A nanobody against an NAD-dependent epimerase/dehydratase

The surface covered by the binder was a patchwork of helix, strand and loop, with hydrophobic side chains lying among polar and charged ones. It belonged to an NAD-dependent epimerase/dehydratase family protein from Fictibacillus halophilus, and the binder was a nanobody of 112 residues. All structures, and all judgments of whether a mutation helped, hurt or preserved binding, were computed rather than measured.

Target sequence: MYGELTKGYFDETTPIVKQHQEVYVDIKSKSEQILNEYIKKGLDVIILRPGAICAEENSYWGDRQVNRMLKTDIVDWVHPEDLVPWIHADNLAEIIYLVLSKGVCNQVYNAIDGNFPEEEFRVRLVNTLGKKLRVPNRLIERPIYSNTKIKELGYQPIKTFNQTVSNLEALVVSQL

Starting nanobody: EVQLVESGGGLVQAGGSLRLSCVASGITLGYLEHAWYRQPPGNERDWVATIQGGYTEYADSVKGRFTVSRDNAKNTLYLQMNSLEPEDTATYYCWDPLRSIWGQGTLVTVSS

Modelled complex:
């Protein structure tokens, strides 16, 4: 029903406003527009667009998701069939170092490791915590964000999705 | 047990074509991201092509010559390689980024 709002292929040339209609996305796109005006005046800028930043500590998409789930009996904000444009925080740091040495000024780079299914991400955490999942009554969100541009620069991740989710599961078990 | 098994490599003359296969077992390829990488002799693995959903992406060095595709009924990922060049000589691997699993690889040698 909202296929073009919840599905699609997104590279660095896709306008941000066409990707989402949320207030948060509108504010971010206006920030990039301001930077583009300064680029025209000679400021050297590299823009990184990170995905959902995940880590085992001090991360909204990692340990803070676990903590939020611990405080409820029912998780009702995770749809198993959604894709998440995911990145480990340490891999984002690797991309920052890469673009500082090899990046082209006045360019935008999507900084993601992949578009991973919630069934293999937060649904796994729900199950490990023994919580009940109530699937939200909404359209499935399956946007696909391209990371081709950083891969052409030679980006090599140092953390993997599977190991990170396993580490978060181990964190849960250690707190029981 | 999750496995990715590549086949279809071999010796081919420059200008020729090969089709590589990657058969998955223990997982369903579906709409999820899968990729081809290659490792030239003495070098690091380089990204070649990615497929996810209905979308494909290619490294600049192979764009227009290589095509990645997927047959979900056979649970198989393909790489059609046309107009092969000696620089395409490498061991080709399929990759499952979700599970961090590589295949064993299939050697492609392009002679001049």
């Amino acid at each position: 029903m909202y296929g073009e709002l919840t599905k699609g292929y997104f590279d660095e040339t896709t306008p941000i406003v066409k990707q989402h209609q949320e207030v948060y996305v509108d504010i971010k796109s206006k920030s990039e527009q301001i930077l583009n005006e300064y680029i025209k005046k000679g400021l050297d800028v590299i823009i990184l667009r990170p995905g959902a930043i995940c880590a085992e500590e001090n991360s909204y998409w990692g340990d803070r998701q676990v903590n939020r789930m611990l405080k409820t009996d029912i998780v009702d904000w995770v749809h198993p069939e959604d894709l998440v444009p995911w990145i480990h925080a340490d891999n984002l740091a690797e991309i920052i170092y890469l673009v500082l040495s090899k990046g082209v000024c006045n360019q935008v780079y999507n900084a993601i490791d992949g578009n991973f299914p919630e069934e293999e991400f937060r649904v796994r955490l729900v199950n490990t915590l023994g919580k009940k999942l109530r699937v939200p009554n909404r359209l499935i969100e399956r946007p696909i964000y391209s990371n081709t541009k950083i891969k052409e620069l030679g980006y090599q991740p140092i953390k993997t999705f599977n190991q990170t989710v396993s580490n978060l599961e181990a964190l849960v078990v250690s707190q029981l | 047990e999750v496995q990715l098994v590549e086949s279809g490599g071999g010796l081919v003359q420059a200008g020729g074509s090969l089709r590589l296969s990657c058969v998955a077992s223990g997982i369903t390829l579906g709409y999820l991201e899968h990729a081809w990488y290659r490792q030239p002799p003495g070098n690091e693995r380089d990204w070649v092509a990615t497929i996810q959903g209905g979308y494909t992406e290619y490294a600049d060095s192979v764009k227009g010559r290589f095509t990645v595709s997927r047959d979900n009924a056979k649970n198989t990922l393909y790489l059609q390689m046309n107009s092969l060049e000696p620089e395409d000589t490498a061991t080709y691997y399929c990759w499952d980024p979700l599970r961090s699993i590589w295949g064993q690889g299939t050697l492609v040698t392009v002679s001049s």

Residues are numbered sequentially along each chain, not by an antibody scheme. In the starting model, the binder's CDR3 laid Pro97 and Leu98 against target Phe116, while Leu32 of CDR1 rested on target Pro117. CDR2 supplied hydrogen bonds through Thr50, Gln52 and Glu57, and framework Trp47 lay across target Thr148, Lys151 and Glu152. Each step made one mutation in the best design so far.

1. With S100R in CDR3, the binder was predicted to bind the target far less readily. Ser100 had sat against target Thr160 and hydrogen-bonded to it, whereas the arginine variant could not be placed reliably on the target. A long, charged side chain probably did not fit where a small hydroxyl had served. The starting design was kept.

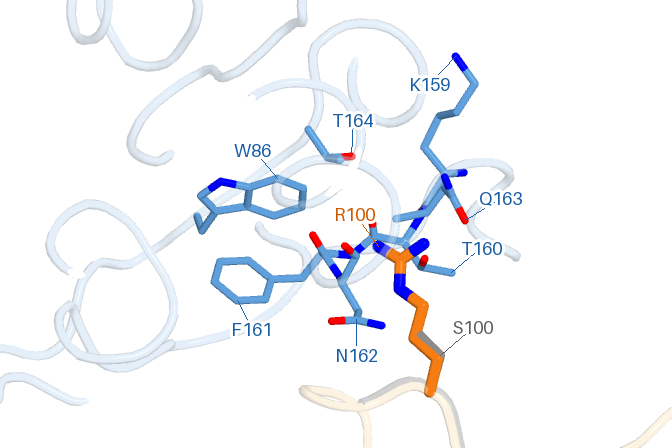
S100R near target Thr160, Phe161 and Asn162, with the old side chain in gray, the new one in orange and target residues in blue. Each close-up shows one of several predicted models, with close polar atoms joined by dashes; the description keeps to bonds found in a majority of the models.

2. Swapping in Y58W gave a design expected to bind much like the best design so far. In CDR2, Tyr58 had only grazed target Thr148 and Glu152, and tryptophan grazed Glu152 alone. The larger ring apparently found nothing more to cover from this marginal position, and it was not adopted.

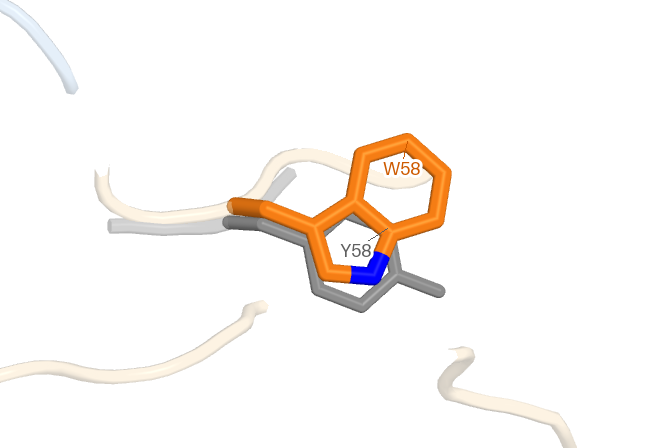
Y58W on the binder, with no target residue close enough to be drawn.

3. For the binder carrying R99K, the modelled association was favored over that of the best design so far. Arginine and lysine at this CDR3 position both formed a salt bridge with target Glu120. Elsewhere, a new salt bridge appeared between binder Glu33 and target Lys151. Lysine kept the positive charge in a smaller group, which may have let the nanobody settle so that both pairs could form. R99K was carried forward.

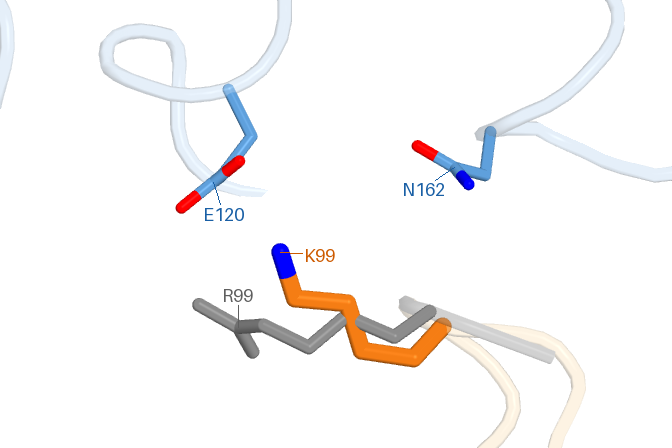
R99K beside target Glu120 and Asn162.

4. Introduced into the best design so far, S100H severely impaired predicted binding. The serine had rested on target Thr160, but with histidine no trustworthy arrangement of the complex emerged. Histidine is mostly neutral, so its failure alongside arginine suggested that bulk was a problem even without a full charge. Serine stayed.

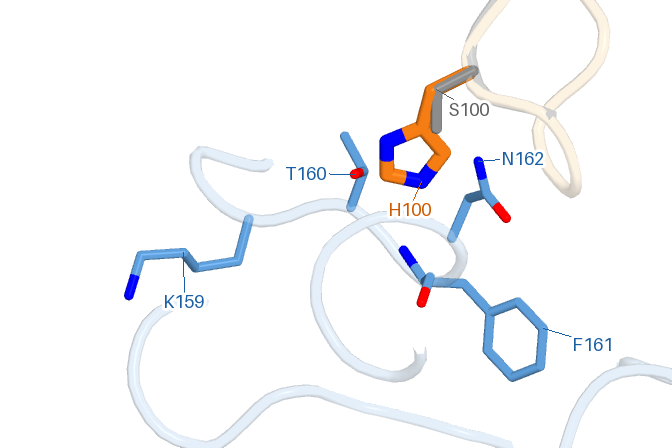
S100H with target Lys159, Thr160, Phe161 and Asn162.

5. The L98V variant seemed, by computation, to bind much less strongly than the best design so far. From CDR3, Leu98 had touched target Phe116, Pro117, Glu120 and Phe161, and the valine variant had no dependable bound position. Valine is also hydrophobic, but it is shorter and branches next to the backbone, so its shape may have suited this patch or the loop poorly. The mutation was dropped.

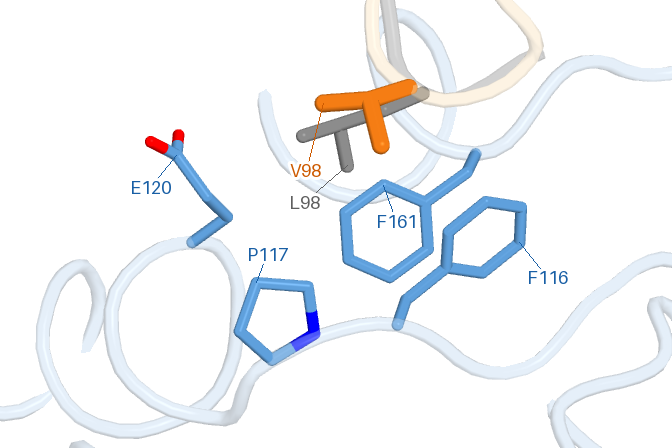
L98V among target Phe116, Pro117, Glu120 and Phe161.

6. When L32F was introduced, the computed verdict for binding was a large impairment. Phenylalanine in CDR1 still lay against target Pro117, as leucine had, but the nanobody shifted and its Trp47 lost contact with target Glu152. Making room for the ring probably disturbed the fit elsewhere, so a preserved local contact was no guarantee of a preserved interface. Leucine was retained.

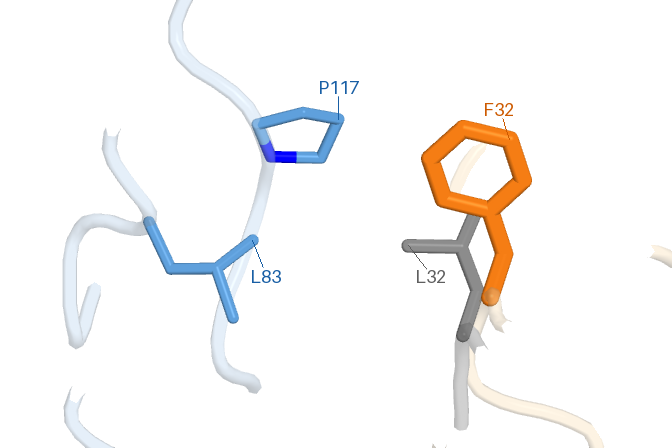
L32F next to target Leu83 and Pro117.

7. Bearing E33Y, the binder was expected to engage the target far less readily. Glu33 in CDR1 had formed the salt bridge to target Lys151 that appeared in step 3, and the tyrosine variant yielded no convincing complex. The mutation both removed the negative charge and added a bulky ring, and either could have been responsible. Glutamate stayed.

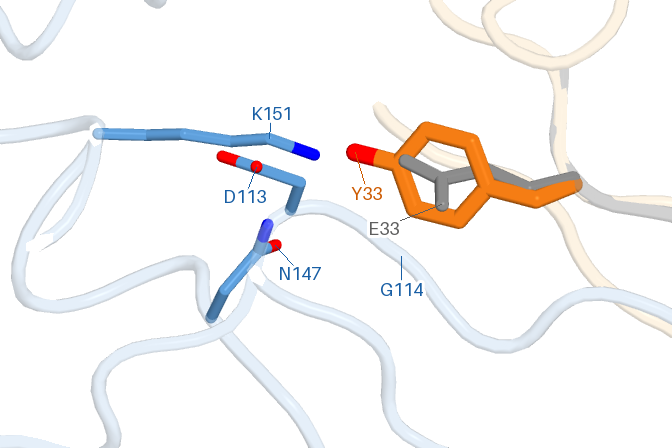
E33Y with target Asp113, Gly114, Asn147 and Lys151.

8. With Y55F swapped in, predicted binding ended up about level with the best design so far. Both rings at this CDR2 position leaned on target Tyr9 and Ile144. The tyrosine hydroxyl therefore seemed to contribute little, and the mutation was not carried forward.

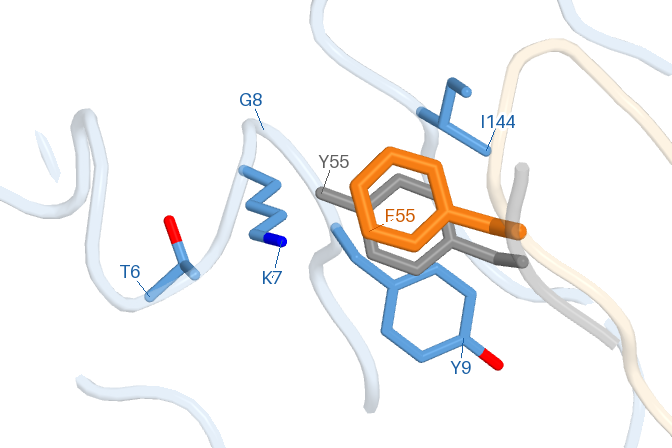
Y55F near target Tyr9 and Ile144.

9. For the binder carrying Y31W, the computed association was heavily disfavored relative to the best design so far. Tyr31 in CDR1 had only brushed target Leu83, Pro117 and Arg142, yet tryptophan left the nanobody without a credible placement. Such light contacts did not explain so large a loss, although the double ring may have lacked room. Tyrosine was kept.

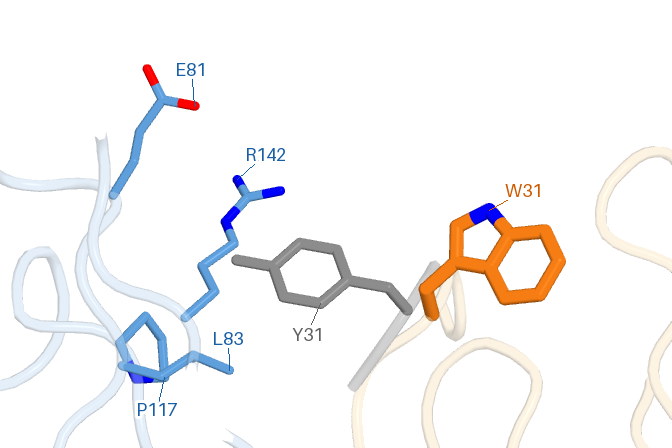
Y31W with target Glu81, Leu83, Pro117 and Arg142.

10. Placed in the best design so far, S100K sharply reduced modelled binding. Serine had lain against target Thr160, while the lysine variant could not be positioned with any certainty and was discarded. Arginine, histidine and lysine had now fared alike, pointing to a need for a small residue, although all three are also basic to some degree.

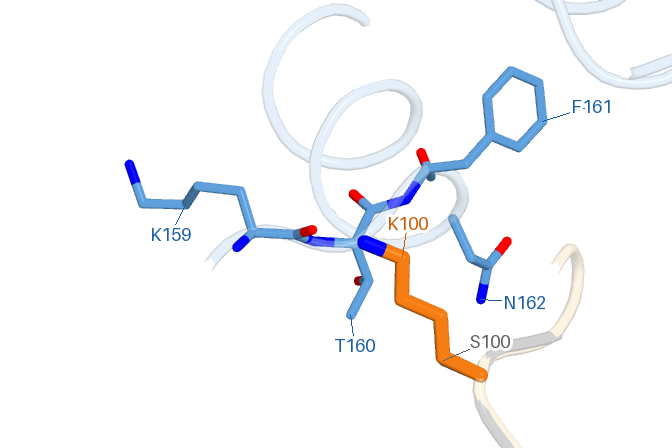
S100K beside the target stretch from Lys159 to Asn162.

11. The L98H variant appeared in the prediction to bind far less strongly than the best design so far. Leucine's contacts with target Phe116, Pro117, Glu120 and Phe161 gave way to a complex too uncertain to interpret. A flat, polar ring was presumably a poor substitute for leucine on this largely nonpolar patch. Leucine again remained.

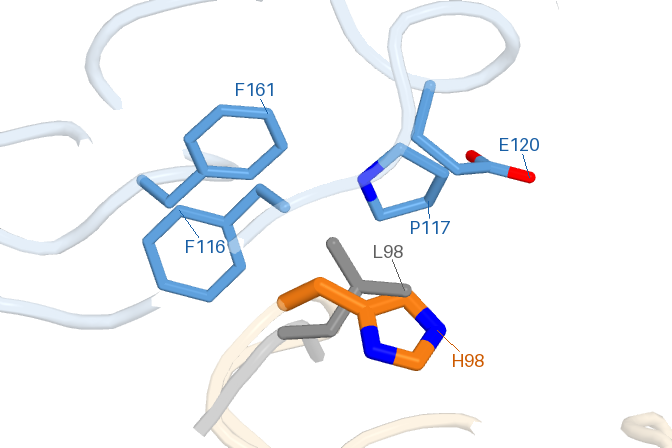
L98H with target Phe116, Pro117, Glu120 and Phe161.

12. Once Y55V was introduced, the predicted verdict for binding was improvement. The binder's tyrosine had pressed against target Tyr9 and Ile144, whereas valine only skimmed Ile144, so the contacts alone did not account for the gain. Since phenylalanine had behaved like tyrosine, one possibility was that an aromatic ring here crowded the interface or constrained CDR2. Y55V joined R99K in the best design so far.

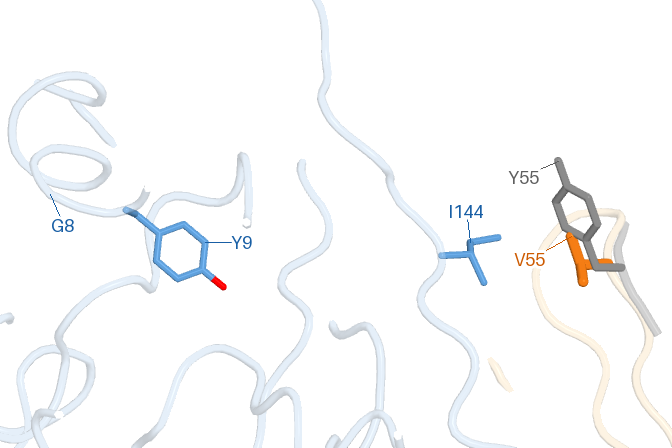
Y55V near target Gly8, Tyr9 and Ile144.

13. With Q52D, the binder was computed to bind the target much less readily. Gln52 in CDR2 had hydrogen-bonded to both the backbone and the side chain of target Asn115 while touching target Ile144. The aspartate variant found no reliable seat. Aspartate is shorter, negatively charged and lacks the amide's hydrogen-bond donor, so it probably could not reproduce that arrangement. Glutamine was kept.

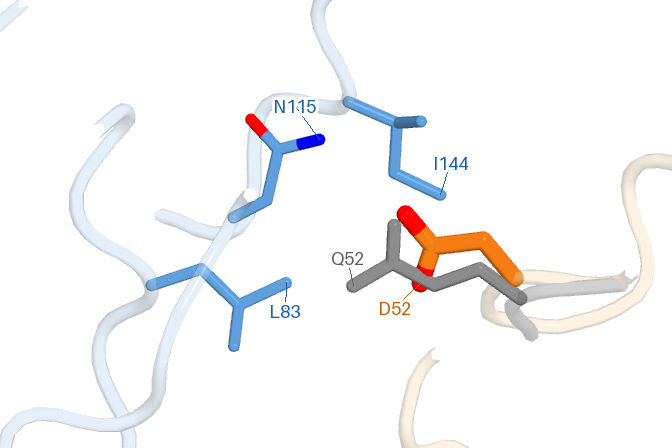
Q52D with target Leu83, Asn115 and Ile144.

14. Swapping in L98S produced a weaker predicted binder. Serine still touched target Phe116 and Phe161 but no longer reached Pro117 or Glu120. Binder Ser100 gained a hydrogen bond to the backbone of target Asn162, while binder Trp47 lost contact with target Glu152. The setback was milder than those with valine or histidine, so hydrophobicity alone could not explain the series. Leucine's particular shape seemed to matter, with the new bond perhaps offsetting part of the loss. The mutation was set aside.

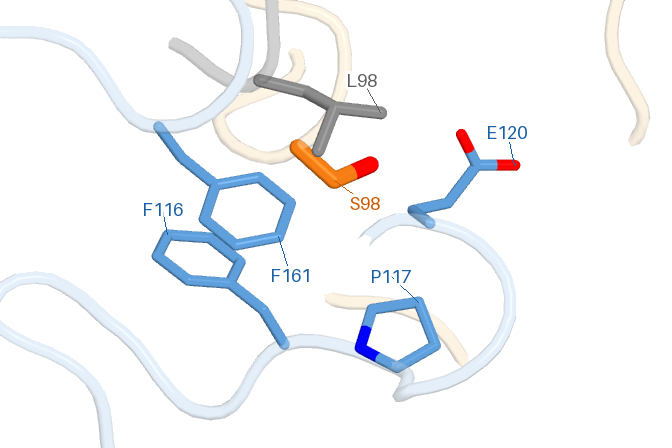
L98S facing target Phe116, Pro117, Glu120 and Phe161.

15. For the binder carrying A59K, the modelled association was on par with the best design so far. Ala59 in CDR2 had scarcely reached target Glu152. Lysine formed a salt bridge with it, but binder Trp47 lost its contact with that same glutamate. The two effects may have cancelled, or the bridge may have been worth little, as is common for charge pairs exposed to water. Alanine stayed.

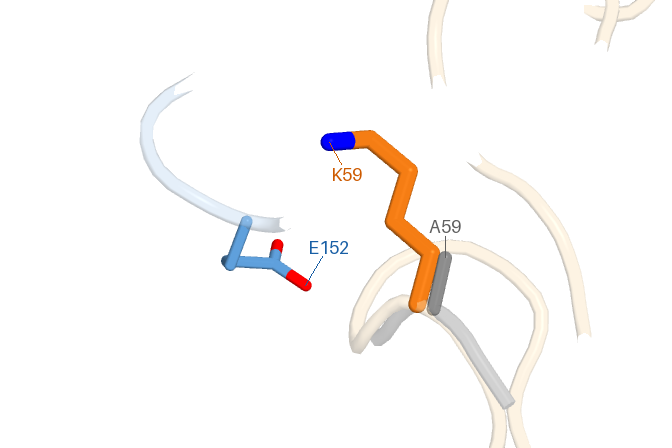
A59K beside target Glu152.

The best design overall was the one from step 12, carrying R99K and Y55V. It was predicted to bind far better than the starting nanobody, and its interface was modelled with confidence.

Final nanobody: EVQLVESGGGLVQAGGSLRLSCVASGITLGYLEHAWYRQPPGNERDWVATIQGGVTEYADSVKGRFTVSRDNAKNTLYLQMNSLEPEDTATYYCWDPLKSIWGQGTLVTVSS

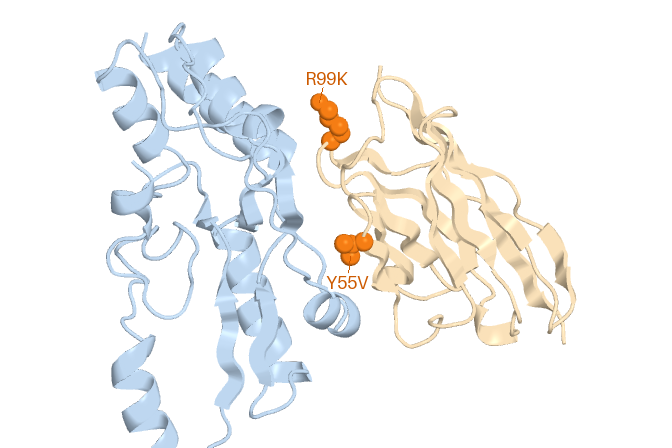
The whole final complex, with the target in pale blue, the binder in pale orange and the side chains of binder Val55 and Lys99 as orange spheres.

Against this target, the predictions favored a closely fitted hydrophobic contact supported by complementary charges. Binder Leu98 covered target Phe116, Pro117 and Phe161, helped by binder Pro97 and Leu32. Binder Lys99 paired with target Glu120 and was preferred to arginine, while binder Glu33 paired with target Lys151. The amide of binder Gln52 bonded to target Asn115, and the small hydroxyl side chain of binder Ser100 to target Thr160. In the final model, binder Tyr31 also lay against target Leu83 and hydrogen-bonded to target Arg142. Binder Trp47, Thr50 and Glu57 engaged the target stretch from Ser146 to Glu152, although no alternatives were tried there.

The predictions disfavored larger side chains at binder positions 31, 32 and 100, tyrosine at 33, aspartate at 52, and every replacement tried for Leu98. At position 55 they preferred compact valine to an aromatic ring, and they gave no clear reward for a larger ring at 58 or an extra salt bridge from 59. Both gains came from making a side chain smaller while keeping the central hydrophobic and polar contacts in place.